Engineer: The target is a bacterial protein containing an RNA polymerase alpha subunit C-terminal domain: MNSAKEHILSGSSFKTVISPGIRKALVEFWGSEKIVEQPEILADLGPDSISRINRIGRKSLQQIALALDSFGYIDSSHLWLLKRNNGKN

The starting nanobody, numbered sequentially along its chain, is: QVQLVESGGGLVQVGGSLRLSCVVSGSYFEFFSIGWYRQAPGKRREMVADITSNGRTDYAGSVKGRFTISRDNAKKTSYLQMNNVKPEDTGVYYCRLDSRYDYWGQGTQVTVSS

Folding the sequences together gives this model.
């Protein structure tokens, strides 16, 4: 928890921590750099929505979750990865 | 904080048309899929139409060809155009933002009368 706050205060960003391949895949899918500049969007979209991207496999999704956790956008990468969006048939 | 507000519901005659709107507050609208759902008394809430962030649509078989979902990202609004309405279209219509928190509006009543 403290390291996540220290990480943010040091000027590191989600955009710079995730691998270039993951960043490119996210930006190309949504057509906007905002998706990596405001990671709260990815946190709220959830793993179901992000996994629709063909180039985002299980390992990439885990790296996204760990980065979201390390910057404090989610409380637990493990729990975030297990949560499914409701409302689908 | 995301809030969704539906409007445009009311009384409509069989065979008539009605346009529903869903206004979404929040800075993220353009990244999320939007769905319209309906619930008749004594029945389960069911999907009616869905539109993805990049504009792809999907419809329940019972409304295909009669209803059209659309979105205007600049206005943070989704529309459901209901044409040639039938008695079975009566119900409360909800919009939904597809996210891990499952944001729903409060609903708007549509009543189809003969």
């Amino acid at each position: 928890m403290n390291s996540a706050k220290e990480h943010i205060l040091s000027g590191s960003s989600f955009k710079t921590v995730i691998s270039p391949g993951i960043r490119k895949a996210l930006v190309e899918f949504w057509g906007s750099e905002k998706i990596v500049e405001q990671p709260e969007i990815l946190a709220d979209l959830g793993p179901d929505s992000i996994s629709r991207i063909n180039r985002i496999g299980r390992k990439s999704l885990q790296q996204i979750a760990l980065a979201l956790d390390s910057f404090g956008y989610i409380d637990s990468s493990h729990l975030w990865l297990l949560k499914r969006n409701n409302g689908k048939n | 904080q995301v809030q969704l507000v539906e409007s445009g519901g009311g009384l409509v005659q069989v065979g008539g048309s009605l346009r529903l709107s869903c206004v979404v507050s929040g800075s993220y609208f353009e990244f999320f899929s939007i769905g319209w759902y309906r619930q008749a008394p004594g029945k389960r809430r069911e999907m009616v139409a869905d539109i993805t962030s990049n504009g792809r649509t999907d419809y329940a078989g019972s409304v295909k060809g009669r209803f059209t979902i659309s979105r205007d990202n600049a206005k943070k609004t989704s529309y459901l155009q209901m044409n040639n309405v039938k008695p079975e279209d009566t119900g409360v219509y909800y919009c939904r933002l597809d996210s891990r928190y499952d944001y729903w509006g409060q609903g708007t009543q549509v009543t189809v009368s003969s």

Analyst: All structures and outcomes here are model predictions, untested by experiment.

Engineer: What does Y28W/Y101I do? Y28 in CDR1 lies against target E40 and I41, and Y101 in CDR3 against target D44.

Analyst: It is a much poorer predicted binder, with no reliable placement on the target. Neither mutation can be singled out.

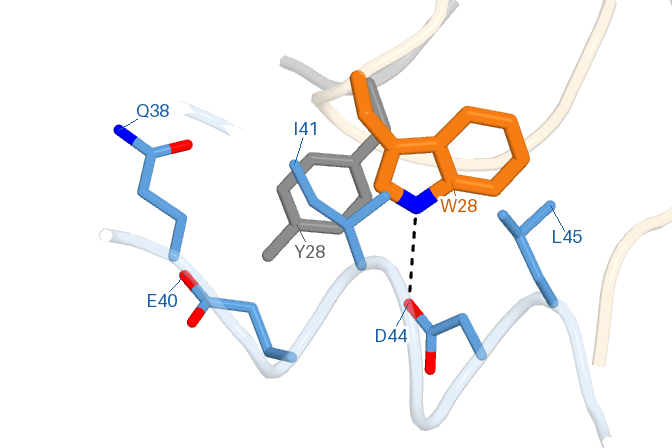
Y28W near target E40 and I41, with the old side chain gray, the new one orange and target residues blue. The close-ups each come from a single predicted structure, whose polar contacts are dashed; the discussion ignores those that don't recur across predictions.

Engineer: And D98E? This CDR3 aspartate forms a salt bridge with target R52 and a hydrogen bond with N85.

Analyst: The predicted effect is neutral. The longer acid keeps the bridge but loses the N85 bond. Gains elsewhere, including a bridge from binder D50 to target R52, may offset losses at target N86 and G87.

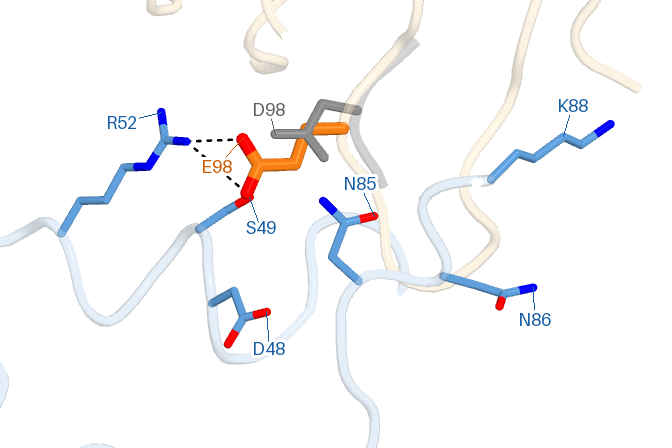
D98E beside target R52 and N85.

Engineer: Y28M/R100W? Besides Y28, this replaces a CDR3 arginine that touches target D44, G46 and W80 and hydrogen-bonds with A43, D44 and N85.

Analyst: Predicted binding hardly changes. M28 meets target K34 and I41, while W100 keeps the backbone bond to D44 and reaches K83. The arginine seems replaceable.

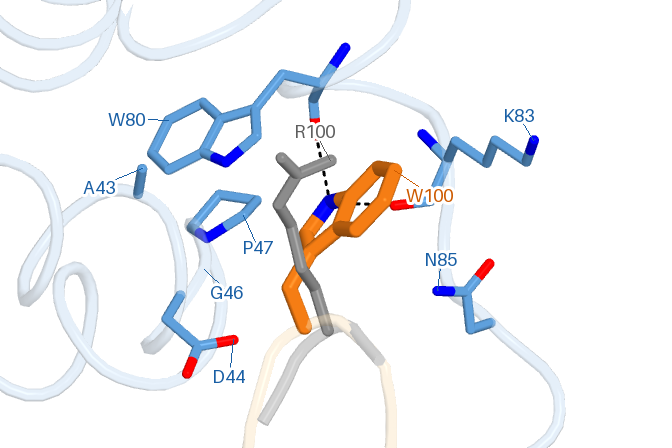
R100W among target D44, W80 and K83.

Engineer: What about F31V/R96H? F31 in CDR1 nestles among target W30, S32, K34, I35 and I41. R96 in CDR3 touches target G87 and bonds to the N86 backbone.

Analyst: The predicted effect is strongly negative, and no dependable complex emerges. Both side chains shorten, so either could be responsible.

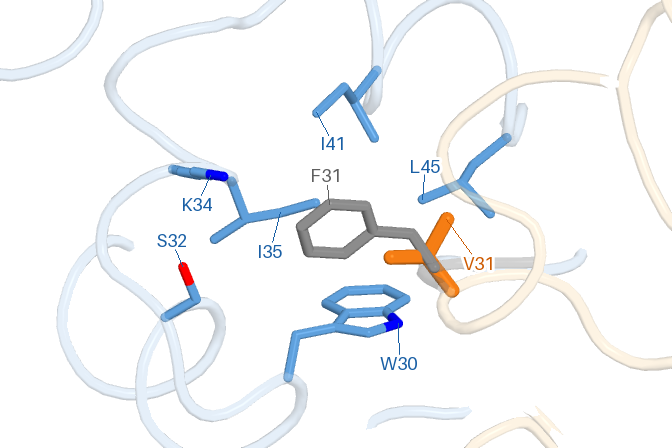
F31V near target W30, I35 and I41.

Engineer: S53T/Y103W? S53 in CDR2 grazes target W30, and Y103 in CDR3 has no lasting contact.

Analyst: This candidate is a far poorer predicted binder, and its position is uncertain. Those sparse contacts don't explain why.

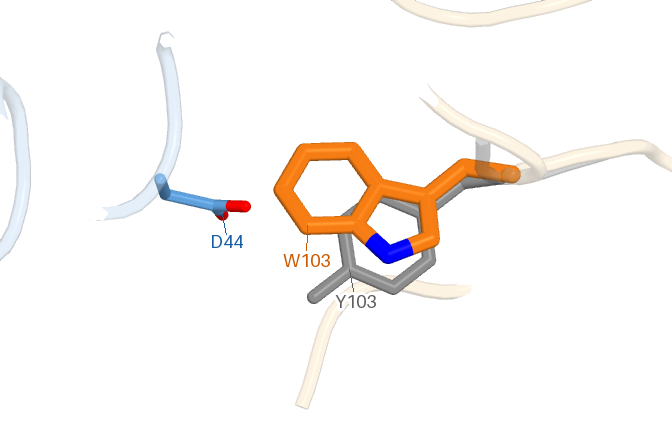
Y103W near target D44, with the variant laid onto the parent's pose.

Engineer: How does S27D/F31I fare? S27 in CDR1 brushes target K34, and F31 occupies the patch around target W30.

Analyst: Again the predicted effect is strongly negative, without a trustworthy pose. Isoleucine may not fill the ring's space, though S27D could contribute.

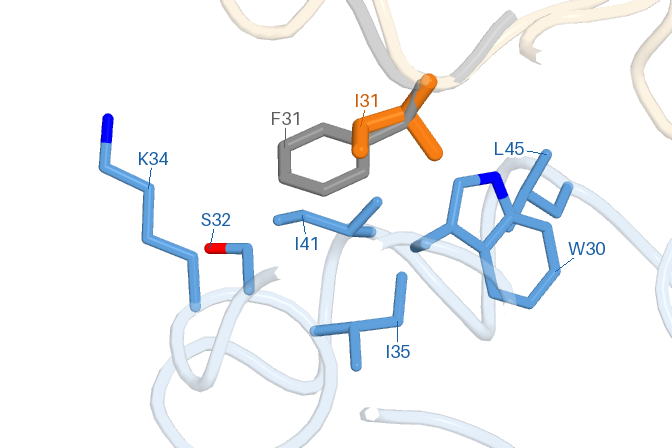
F31I near target W30, K34 and I41.

Engineer: F32S/R100S? F32 in CDR1 rests on target D44 and L45, and R100 runs alongside target D44 and G46.

Analyst: That is a poorer predicted binder. S32 only skims target L45, whereas S100 keeps the backbone bonds to D44 and N85. Losing the aromatic cover is a plausible cause, but it isn't isolated.

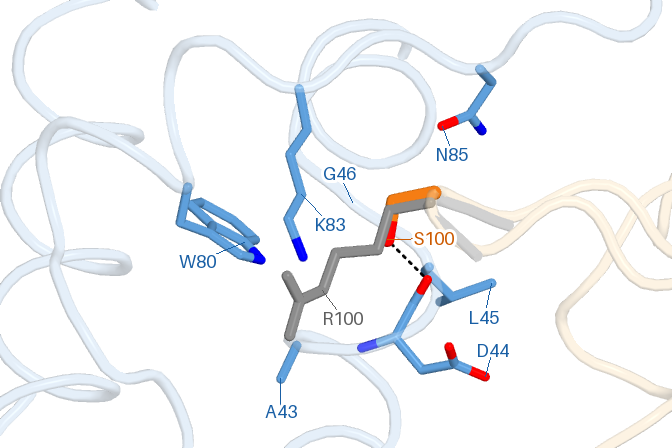
R100S near target D44, K83 and N85.

Engineer: What if F31L alone replaces the ring in the target's W30 patch?

Analyst: The predicted effect is large and negative. Leucine holds on to target W30 and I41 but loses S32, K34 and I35. Being hydrophobic is apparently insufficient: this patch seems to need a broad ring, which also fits the valine and isoleucine candidates.

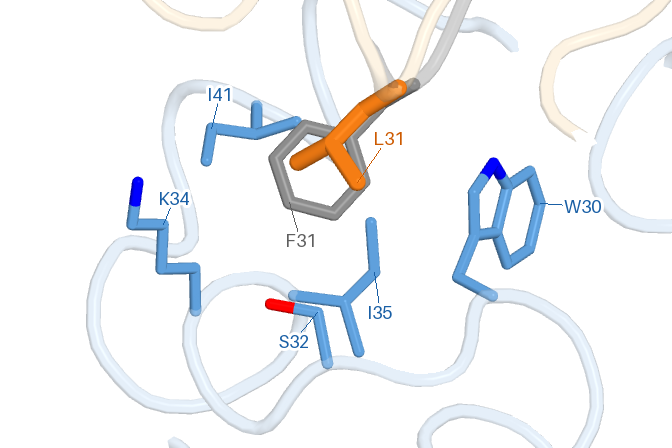
F31L among target W30, S32, K34, I35 and I41.

Engineer: Y28V/D98Q? These replace the ring on target E40 and I41 and the acid paired with target R52.

Analyst: It comes out a poorer predicted binder. V28 retains only target I41, and neutral Q98 forms no salt bridge. Since glutamate was tolerated, charge probably matters at 98, although the smaller residue at 28 may also cost something.

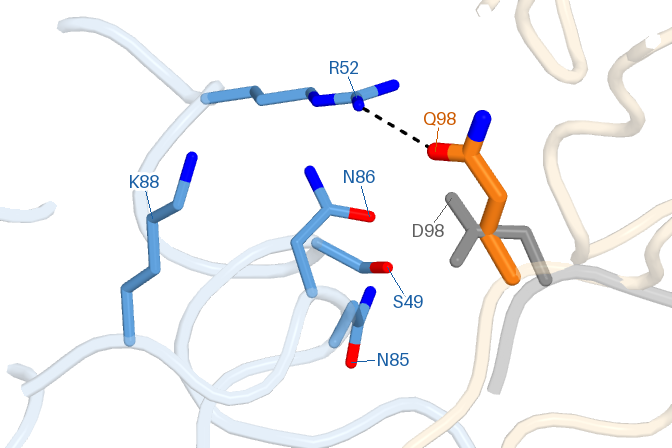
D98Q beside target S49, R52 and N85.

Engineer: And S99T, where the CDR3 serine lightly touches target D44, L45 and N85?

Analyst: The predicted effect is negligible. Threonine makes the same faint contacts, while binder R100 trades its bond to target N85 for a salt bridge with D44.

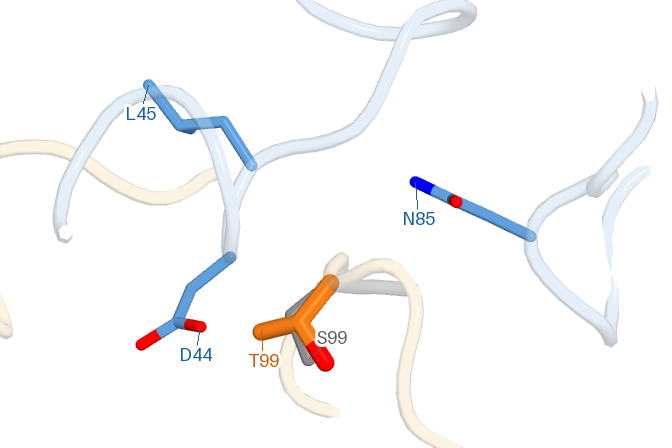
S99T near target D44, L45 and N85.

Engineer: S99A/R100A? That takes both the lightly touching serine and the arginine spanning target A43, G46 and W80.

Analyst: This is a better predicted binder and becomes the parent. A100 keeps the backbone bonds to target D44 and N85, and both it and binder Y101 now touch target K83. The loop's backbone may matter more than these side chains, though the two mutations can't be credited separately.

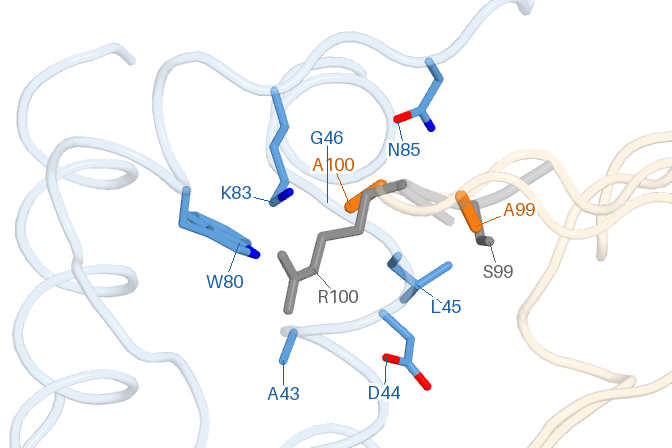
S99A/R100A near target D44, K83 and N85.

Engineer: What does S53L do to the serine grazing target W30?

Analyst: Its predicted effect is negative. Leucine sits more fully against target W30, so the added contact doesn't explain the loss. Extra bulk may be unwelcome here.

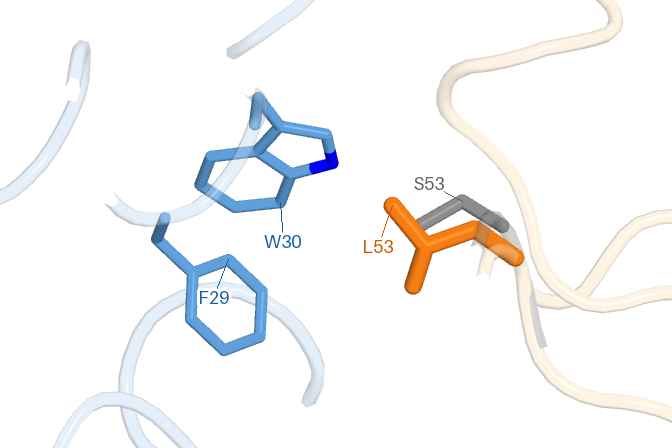
S53L beside target F29 and W30.

Engineer: Y59W, at a CDR2 position with no persistent target contact?

Analyst: Predicted binding stays about level, presumably because tryptophan doesn't engage the target either.

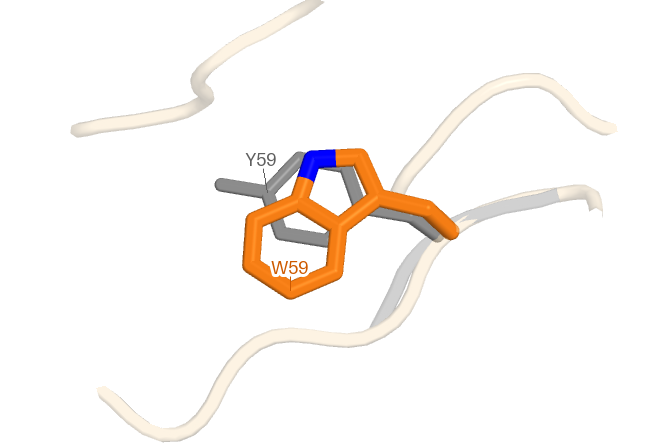
Y59W, with no target residue close enough to draw.

Engineer: Y101R? The tyrosine currently leans on target D44 and K83.

Analyst: The predicted effect is neutral, so the parent stays. Arginine forms a salt bridge with target D44 but gives up K83, perhaps an even trade.

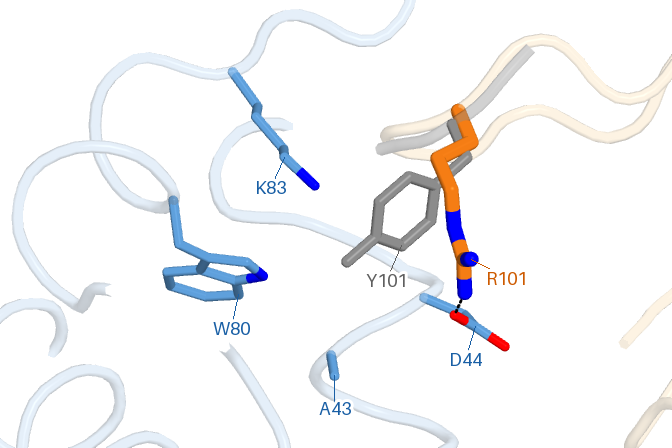
Y101R near target D44 and K83.

Engineer: And F32Y, at the ring covering target D44 and L45?

Analyst: The predicted effect is positive, and this is the new parent. Tyrosine preserves that packing and hydrogen-bonds to target D44, while binder A100 gains a backbone bond to target L45. The added hydroxyl likely suits a surface where an acid adjoins a hydrophobic residue.

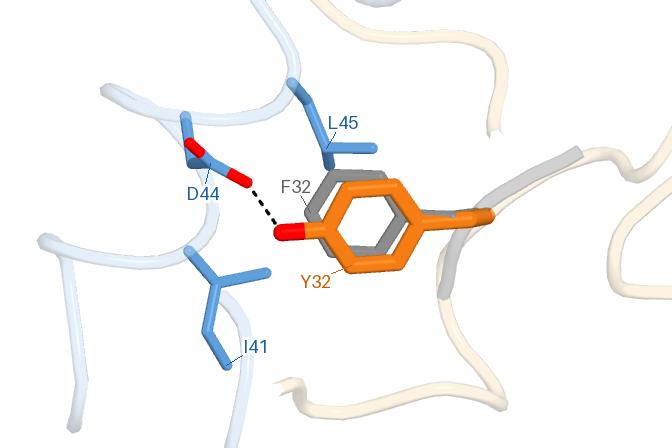
F32Y beside target I41, D44 and L45.

Engineer: Y28F/S53R? In this parent, Y28 touches target K34, Q38 and I41 and hydrogen-bonds to Q38. S53 still grazes target W30.

Analyst: It is a poorer predicted binder. F28 loses the hydrogen bond, and both it and binder F31 lose target K34, although R53 engages target F29 and W30. The missing hydroxyl or the bulk at 53 could be responsible.

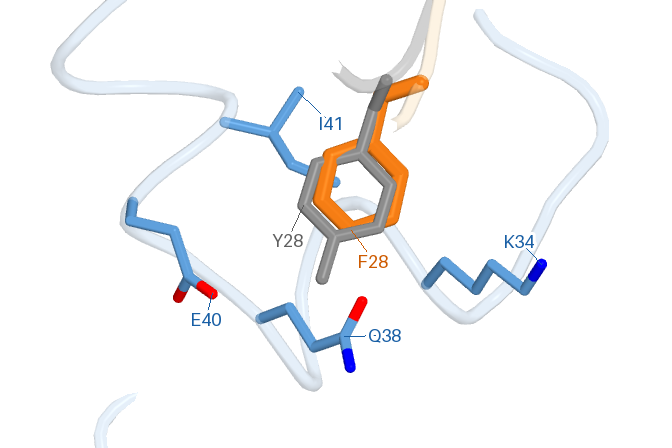
Y28F near target K34, Q38 and I41.

Engineer: S27L/Y101R? S27 now has no regular contact, and Y101 lies against target D44 and K83.

Analyst: The pair gives a better predicted binder and is carried forward. L27 just reaches target D44, and R101 forms a salt bridge with it. Y101R alone was neutral before F32Y, so the gain may come from leucine or from the combination.

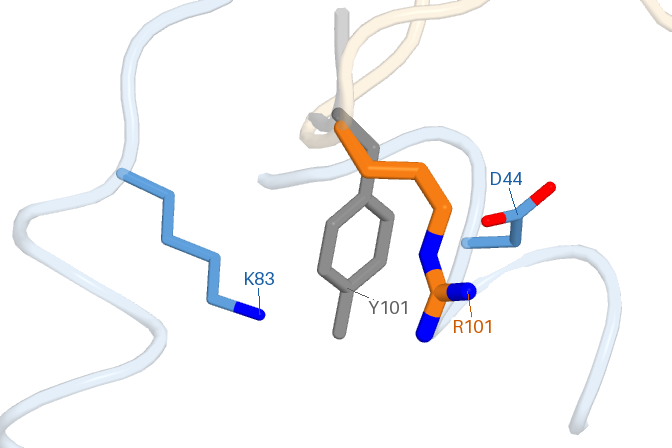
Y101R near target D44 and K83.

Engineer: What about Y28K/Y32L? These tyrosines hydrogen-bond to target Q38 and D44 and cover I41 and L45.

Analyst: The predicted effect is severely negative, with no credible docking. Removing both rings and their hydroxyls probably strips away too much, and lysine may be repelled by target K34.

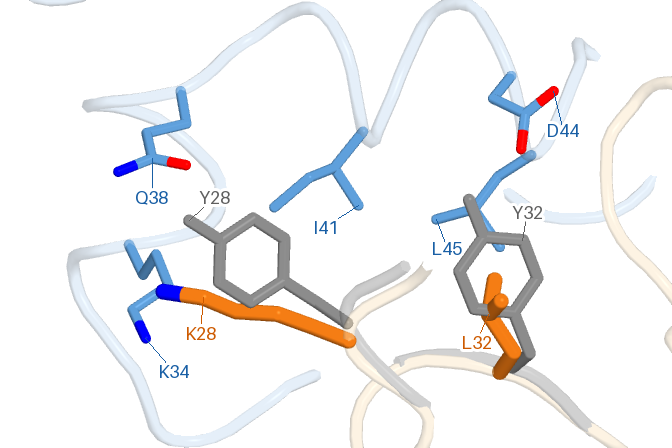
Y28K/Y32L near target Q38, I41, D44 and L45, with the variant laid onto the parent's pose.

Engineer: Which design is best overall?

Analyst: The one carrying S27L/F32Y/S99A/R100A/Y101R, a far better predicted binder than the start, with a confidently modelled interface: QVQLVESGGGLVQVGGSLRLSCVVSGLYFEFYSIGWYRQAPGKRREMVADITSNGRTDYAGSVKGRFTISRDNAKKTSYLQMNNVKPEDTGVYYCRLDAARDYWGQGTQVTVSS

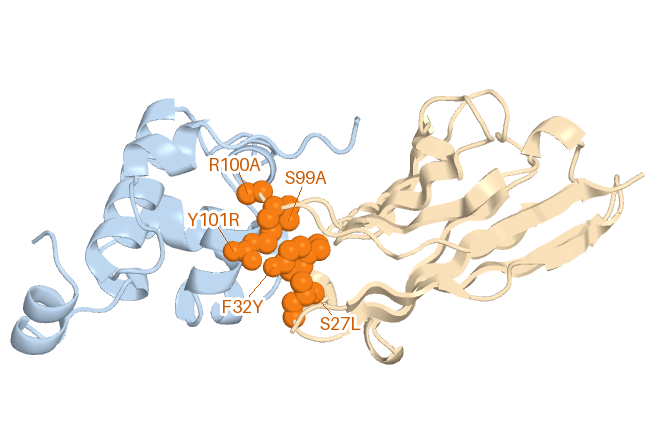
The final complex, with the target pale blue, the binder pale orange and side chains that differ from the start as orange spheres.

Engineer: So what does this target want from a binder?

Analyst: The predictions favor an aromatic CDR1: phenylalanine at 31 against target W30, I35 and I41, tyrosine at 32 over target D44 and L45, and, less certainly, tyrosine at 28 beside target Q38.

In CDR3, they favor an acid at 98 facing target R52, and alanines at 99 and 100, where the backbone of 100 bonds to target D44, L45 and N85. Binder R101 and Y103 also engage target D44, and binder R96 meets the target's N85 to G87 loop. Leucine at 27 is supported only together with R101.

They argue against aliphatic residues at 31 and larger ones at 53. With less certainty, since those mutations came in pairs, they also disfavor losing the ring at 32 or the charge at 98.